# Fitting a minibinder to the strands and helices of a DUF424 protein

An exposed β-strand poses a double chemical problem. Its backbone needs hydrogen-bond partners to replace water, while the side chains around it need neighbors of suitable size and charge. The DUF424 domain-containing protein from Candidatus Micrarchaeota offered such strands, flanked by helices and a mix of aromatic and charged residues.

Target sequence: MLLMKIFKKKNEKIVAVCDAELIGKVLREGELVLNLEKYADFYNGEQADEESVERELLTATSINLVGDKATGIAKRMKLVRDSDIKRIQKVPHVQVYRI

Starting minibinder, 81 residues: MPRIRVDDNRLIVTLPDQRIRLTLRQRGDEHTLIGETIAREIQPFYATEEDNKLRIYLLGEEEPIEIRVRFSGDRIERLEQ

Predicted complex (target, then binder):
Amino acid sequence: MLLMKIFKKKNEKIVAVCDAELIGKVLREGELVLNLEKYADFYNGEQADEESVERELLTATSINLVGDKATGIAKRMKLVRDSDIKRIQKVPHVQVYRI
Amino acid sequence: MPRIRVDDNRLIVTLPDQRIRLTLRQRGDEHTLIGETIAREIQPFYATEEDNKLRIYLLGEEEPIEIRVRFSGDRIERLEQ
């Protein structure tokens, strides 16, 4: 299950997508911390299917993706490459900005 | 005071409690930046560019980090003020 949250500011459309099971987790690897509890207001959006996520990502100016399902969509759409995706405790994360 | 390094297609911003890397990609006639926090807490951010000014907006911060840049292909050039 995917959660999607959209923020609109001036000329920006920011789309955050997170695999639902990850909300509330604090992931640590080395000195890196991905705190999905602290940033839940950014990631804990509305339930969305893959089609609606794809549709919203097409027009987004910024995307922030956490989890295998979320990043997998962007990879299949060729918005990111494998090398763009970073992992912390095997959880993938990627941020992309169109300029 | 953020410290800024530009190296080819990458821009690195060092702050007291985190380090951010932006990697420039060119896809056709569009540019994208791949954002990554490479040290400490991964704080959501987004970036915009207009008139050779890159702005990085960290979630919860009112003021962006501003850097003057030029994008040429996959290369980033830092411009002097």

All structures and effects on binding were computed, not measured. Each mutant was made from, and compared with, the best design so far, called the template.

In the first template, binder strand 4 paired with the target's backbone at Q95, Y97 and I99. The following loop met target V33, Y39 and F42, and strand 5 lay against target Y97 and I14.

## G35R

There was reason to expect that G35R made binding weaker. Binder G35, in strand 4, had formed a backbone hydrogen bond with target Q95. Arginine kept it and added packing and hydrogen bonding to the same residue, but binder Y46 lost contact with target Y97. A long side chain may have crowded the junction.

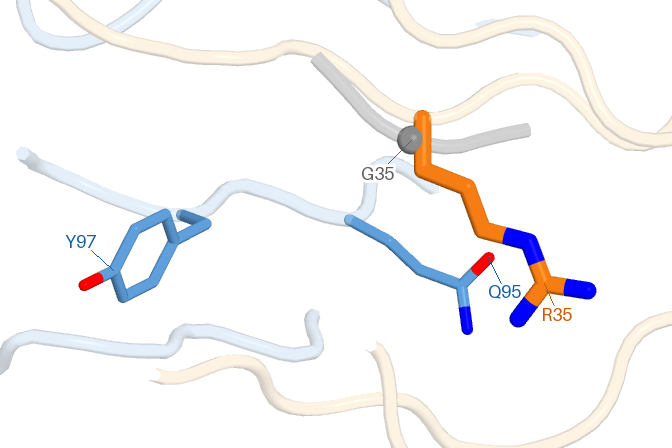
G35R beside target Q95 and Y97, with the old residue in gray, the new side chain in orange and target residues in blue. Dashes in these pictures mark polar contacts in a single prediction; a bond that most other predictions lack is treated as absent in the text.

## L33R

Summary for L33R: a neutral change in predicted binding, so the template stayed. On strand 4, arginine preserved leucine's contacts with target Y97 but traded packing on target I99 for the like-charged R98. Binder H31 lost its backbone bond to target I99, while binder Y46 reached target E12. Gains and losses may have balanced.

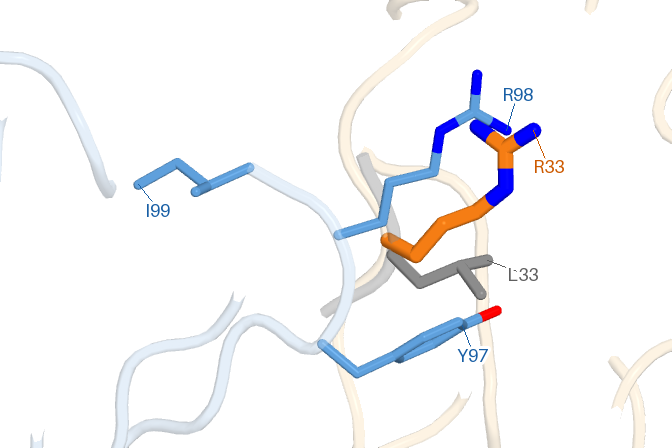
L33R with target Y97, R98 and I99.

## E36I, Y46K and A47Q

Together, E36I, Y46K and A47Q greatly weakened predicted binding. In the template, E36 on strand 4 had rested against target K86, while on strand 5, Y46 touched target I14 and Y97, and A47 touched target Y97. The mutant could not be placed reliably on the target, leaving no new contacts to interpret and no single substitution to blame.

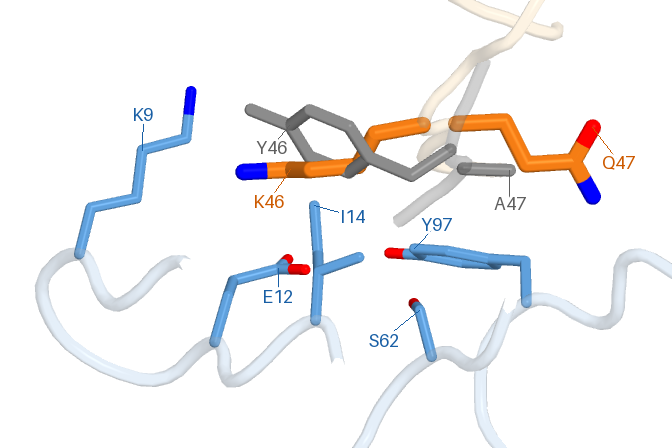
Y46K and A47Q with target K9, E12, I14 and Y97.

## R40Q and F71Y

Weaker binding was to be expected from R40Q with F71Y. In the binder loop, glutamine retained arginine's backbone bond to target V33 and added another to target E31. On strand 7, tyrosine lay against target I99 as phenylalanine had. These contacts did not explain the decline.

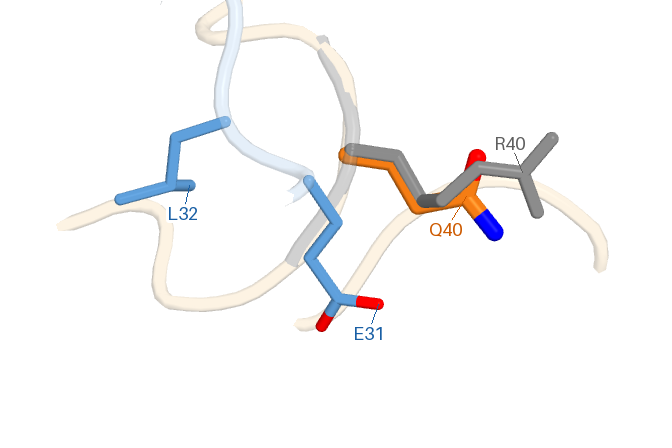
R40Q near target E31 and L32.

## R25N

Summary for R25N: little predicted change, and no new template. Binder R25, on strand 3, had formed a salt bridge with target D84 while lying against the positively charged target R81. Asparagine simply hydrogen-bonded to R81. Losing an attraction along with a repulsion plausibly left the balance intact.

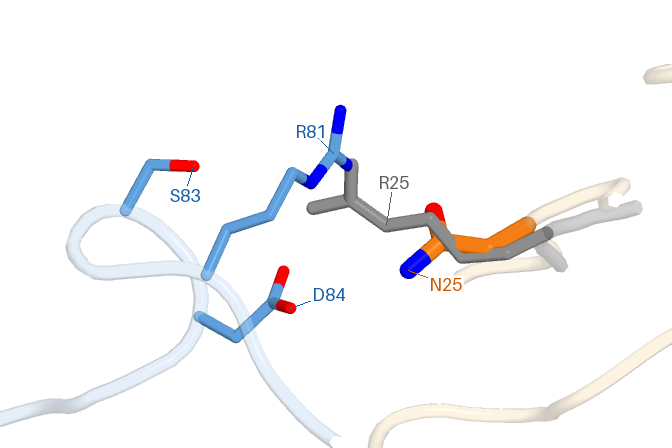
R25N with target R81, S83 and D84.

## G35F and Y46I

G35F with Y46I weakened modelled binding. Phenylalanine kept glycine's backbone bond and added packing against target Q95 and Y97, while isoleucine held target I14 but exchanged Y97 for K9. Nearby hydrogen bonds rearranged, and binder F45 lost its hold on target Y97. Crowding at position 35 would fit G35R too, although Y46I could have contributed.

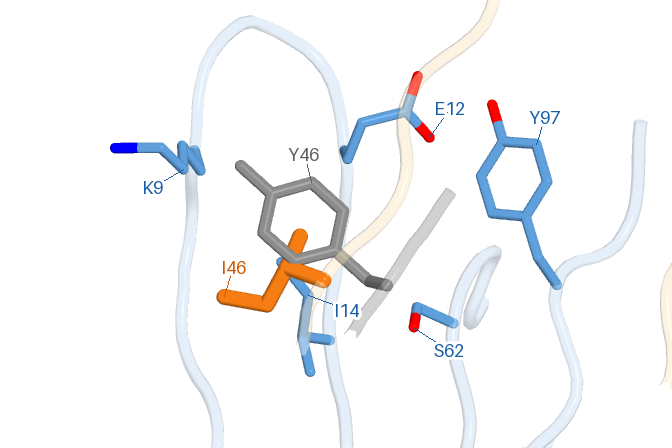
Y46I with target K9, E12, I14 and Y97.

## L33W

There was reason to expect weaker binding with L33W. Tryptophan maintained the backbone bond and packing with target Y97 but lost leucine's contact with target I99, as did binder F71. Since the long, flexible arginine had been tolerated here, the rigid bulk of the indole ring was a likelier problem than length.

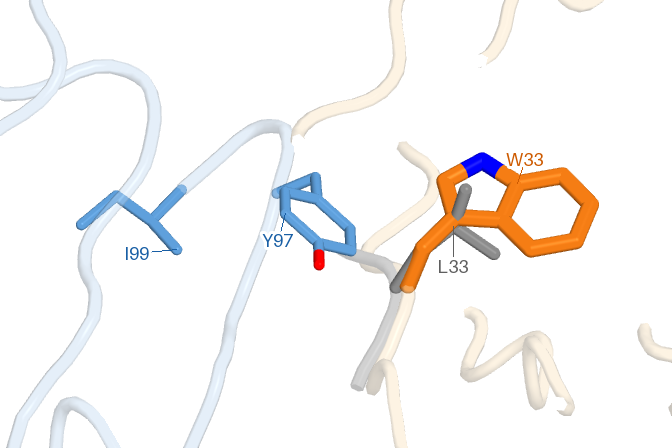
L33W beside target Y97 and I99.

## L22P, A39P and P44S

Summary for L22P, A39P and P44S: a large predicted setback. Binder L22 had touched target Y97, A39 had grazed target L32, and P44 had nestled among target Y39, F42 and Y43. No dependable bound arrangement emerged for the mutant. Proline lacks a backbone NH, so it may have disrupted strands 3 and 4, while serine offered the aromatic cluster less nonpolar surface.

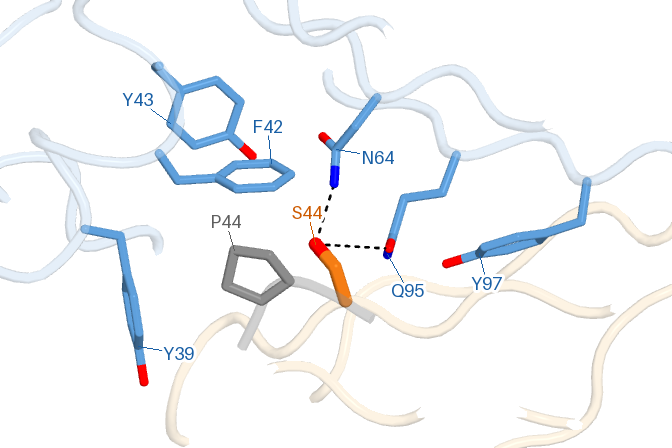
P44S with target Y39, F42 and Y43.

## I34Y

I34Y had essentially no effect on predicted binding and was not kept. Tyrosine on strand 4 lay against target D84 and V96, just as isoleucine had. Binder E36 gained a salt bridge to target K86, and binder T32 lost contact with target R98. This position apparently had room for a ring without benefiting from it.

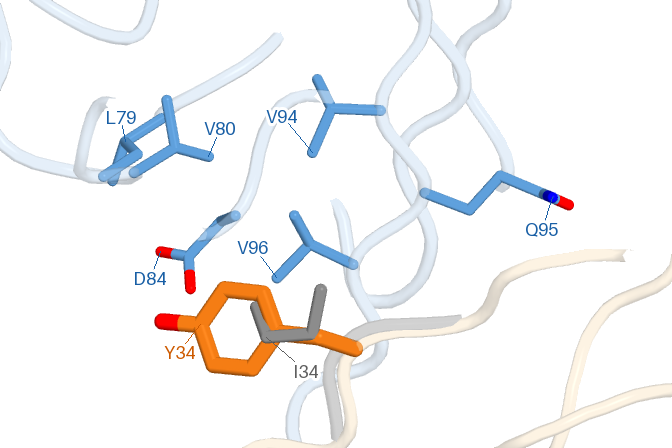
I34Y with target V80, D84 and V96.

## F45A

There was reason to expect that F45A made binding stronger, and this mutant became the template. On strand 5, phenylalanine had packed against target Q95 and Y97, with its backbone bonded to Y97. Alanine gave up those contacts, but its backbone and that of binder Q43 now bonded to target Q95. Binder T32 and I42 also reached target V96 and I88, respectively. Removing the ring may have let the surrounding backbone settle more favorably.

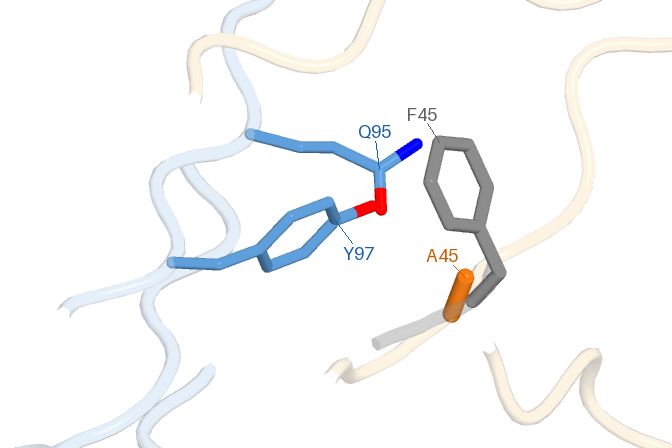
F45A beside target Q95 and Y97.

## R25Q, L33I and A47W

Summary for R25Q, L33I and A47W: a large setback in computed binding. Glutamine replaced the salt bridge to target D84 with a hydrogen bond, isoleucine preserved leucine's contacts, and tryptophan met target Y97 as alanine had. Binder L22 lost target Y97, and binder Q43 lost its bond to target Q95. Crowding by tryptophan was plausible, but was not tested alone.

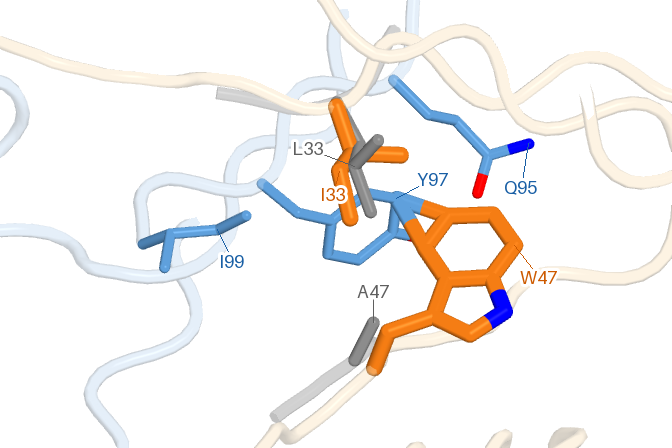
L33I and A47W with target Q95, Y97 and I99.

## R40G and I42G

R40G with I42G improved predicted binding, and both entered the template alongside F45A. Binder position 40 exchanged a salt bridge to target E31 for a backbone bond to it, while position 42 shed its packing on target V33, L34 and I88. Both stayed backbone-bonded to target V33. Glycine adopts backbone angles that other residues resist, which may have eased the loop's pairing, though neither substitution was isolated.

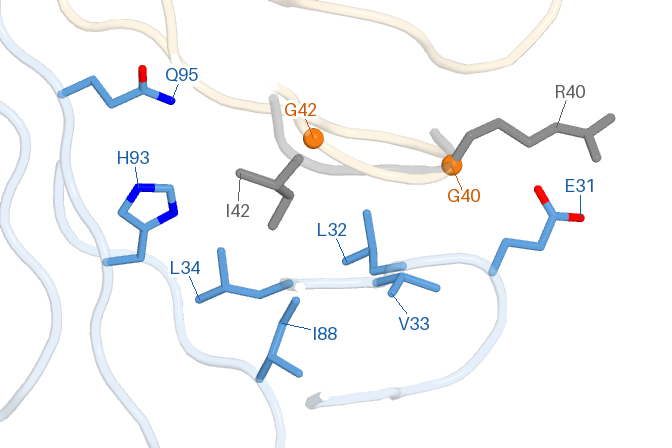
R40G and I42G with target E31, V33, L34 and I88.

## Q43A

Binding was expected to be neither stronger nor weaker with Q43A, so the template kept glutamine. Either side chain in this loop position touched target Y39, suggesting that the amide was dispensable. Added contacts from binder P44 to target Y43 and from binder Y46 to target Y97 brought no clear benefit.

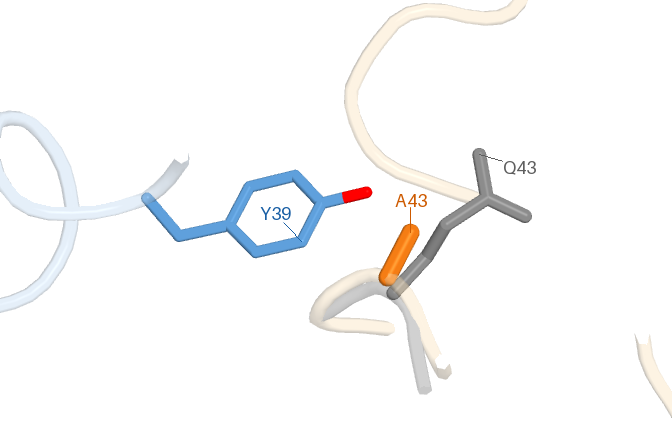
Q43A beside target Y39.

## L33I, P44R and A47P

Summary for L33I, P44R and A47P: a major predicted setback. Each position kept its target partners: Y97 and I99 for isoleucine, Y39 and F42 for arginine, and Y97 for proline. However, binder L22, T32 and Y46 lost contact with target Y97, V96 and K9, respectively. Removing proline from the loop and adding one to strand 5 may have strained the backbone.

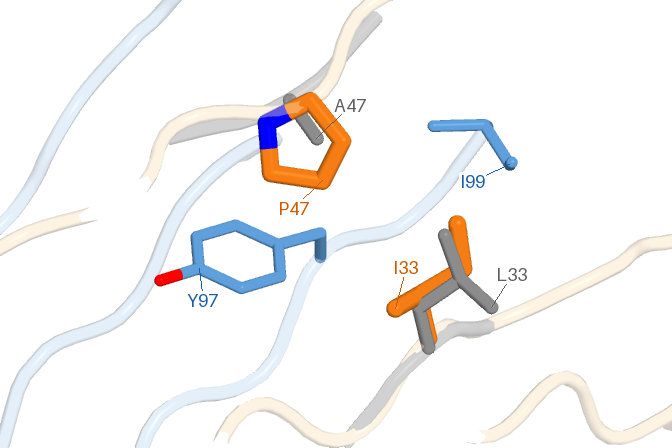
L33I and A47P with target Y97 and I99.

## R27N and G40A

R27N with G40A weakened computed binding. Binder R27, on strand 3, had only brushed target K78 and L79, and asparagine found no lasting partner. Alanine lost glycine's backbone bonds to target E31 and V33 and merely grazed target Y39, while binder E41 lost its salt bridge to target K38. Despite new contacts nearby, the rearranged loop seemed the likelier cause.

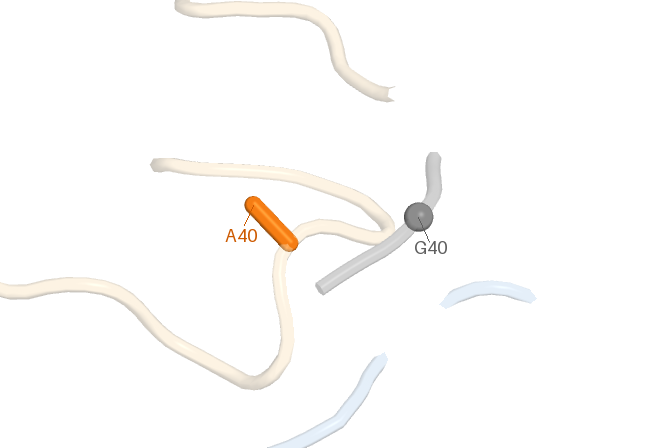
G40A, with the old binder superimposed on the new pose.

## L33F and E49L

There was reason to expect that L33F with E49L made binding weaker. Phenylalanine retained leucine's contacts with target Y97 and I99, and position 49, on strand 5, still touched target I99. Binder H31 lost packing on target I99, and binder L59 on target Y39. The result echoed L33W, but losing the glutamate could also have mattered.

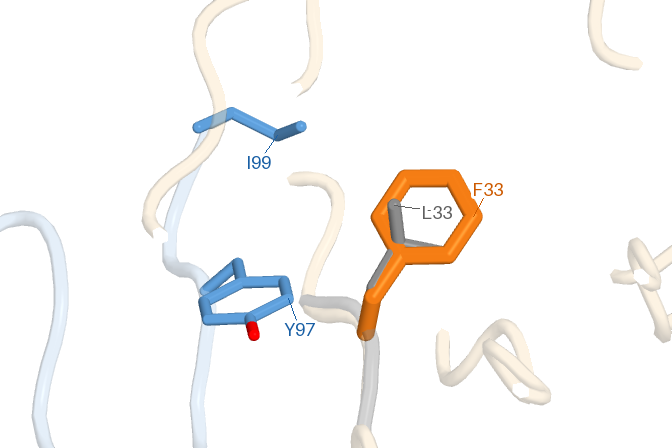
L33F beside target Y97 and I99.

## G42I, Y46R and E80P

Summary for G42I, Y46R and E80P: a predicted improvement, and the new template. Restored isoleucine added packing against target V33, L34 and H93 to glycine's backbone bond, hinting that I42G had not driven the earlier gain. Arginine kept tyrosine's contacts with target K9, E12 and I14 and added a salt bridge to E12, despite the positive K9 nearby. Binder loop position 80 had no persistent target contact before or after. Packing and charge pairing may both have helped, but their shares could not be separated.

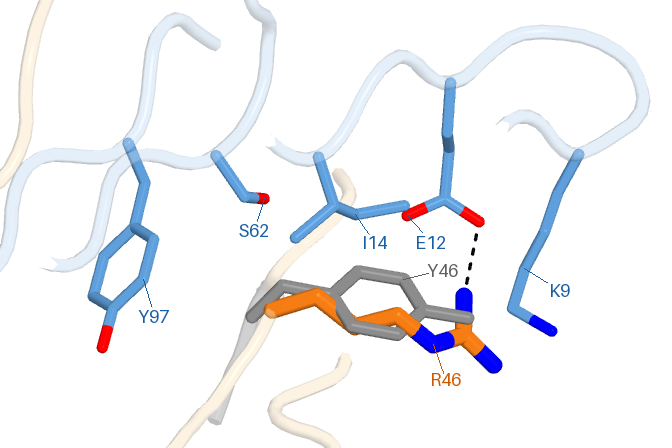
Y46R with target K9, E12 and I14.

## L33I

L33I left predicted binding about the same and was not adopted. Isoleucine reproduced leucine's backbone bond to target Y97 and its packing on Y97 and I99, although binder L22 lost touch with Y97. This suggested that the large setbacks in earlier mutants containing L33I owed more to the accompanying substitutions.

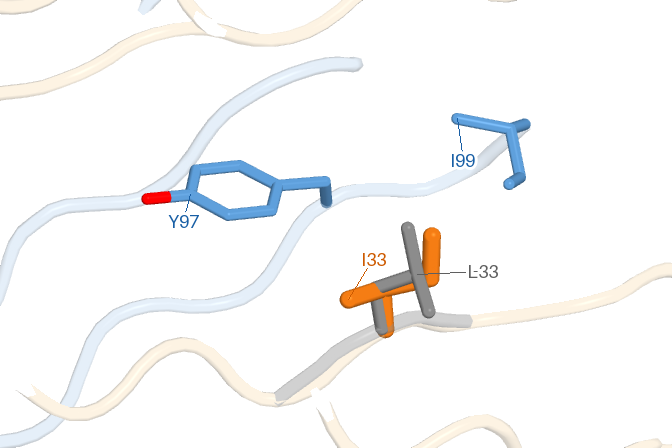
L33I beside target Y97 and I99.

## A39L

There was reason to expect that A39L made binding neither stronger nor weaker, and the template stood. Alanine, at the end of strand 4, had skimmed target E31 and L32, whereas leucine rested against E31. A nonpolar side chain probably had little to gain beside a glutamate.

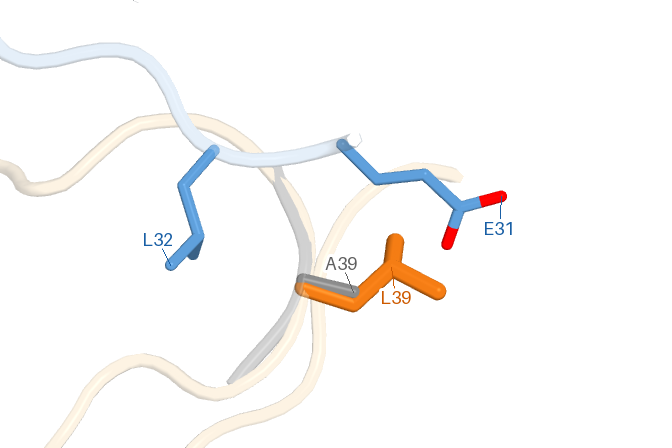
A39L near target E31 and L32.

## The final design

The best design was the mutant made by G42I, Y46R and E80P, and its predicted binding was far better than that of the start. It carried R40G, F45A, Y46R and E80P, with position 42 back at its original isoleucine.

Final sequence: MPRIRVDDNRLIVTLPDQRIRLTLRQRGDEHTLIGETIAGEIQPARATEEDNKLRIYLLGEEEPIEIRVRFSGDRIERLPQ

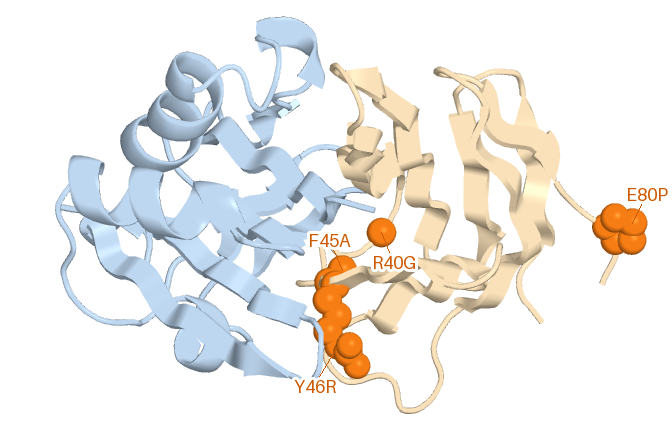
The final complex, with the target in pale blue, the binder in pale orange and side chains that differ from the start as orange spheres.

## What this target wanted from a binder

The predictions favored backbone pairing supported by side chains that fitted around it. In the confidently modelled final interface, binder H31, L33 and G35 paired with target I99, Y97 and Q95, while binder G40 and I42 paired with the stretch from target E31 to V33.

Small residues were favored at several binder positions: glycine at 35, alanine at 45 and, on evidence from combined substitutions, glycine at 40 and alanine at 47. The backbones of those alanines ended up bonded to target N64 and S62. Nonpolar packing came from leucine or isoleucine at binder position 33, isoleucine at 42, and P44 and L59 against target Y39 and F42. Charge pairs completed the interface, with binder R25, E30, E41 and R46 meeting target D84, R98, K38 and E12, respectively. Binder positions 25, 34, 39 and 43 each tolerated a single substitution without clear gain.

The predictions argued against bulk at binder positions 35 and 45 and aromatic rings at 33. Every mutant that replaced P44 or A47, or put proline into a strand, fared far worse, although each carried several substitutions. Above all, the models favored leaving room around target Q95 and Y97, where more side-chain contact did not reliably mean stronger predicted binding.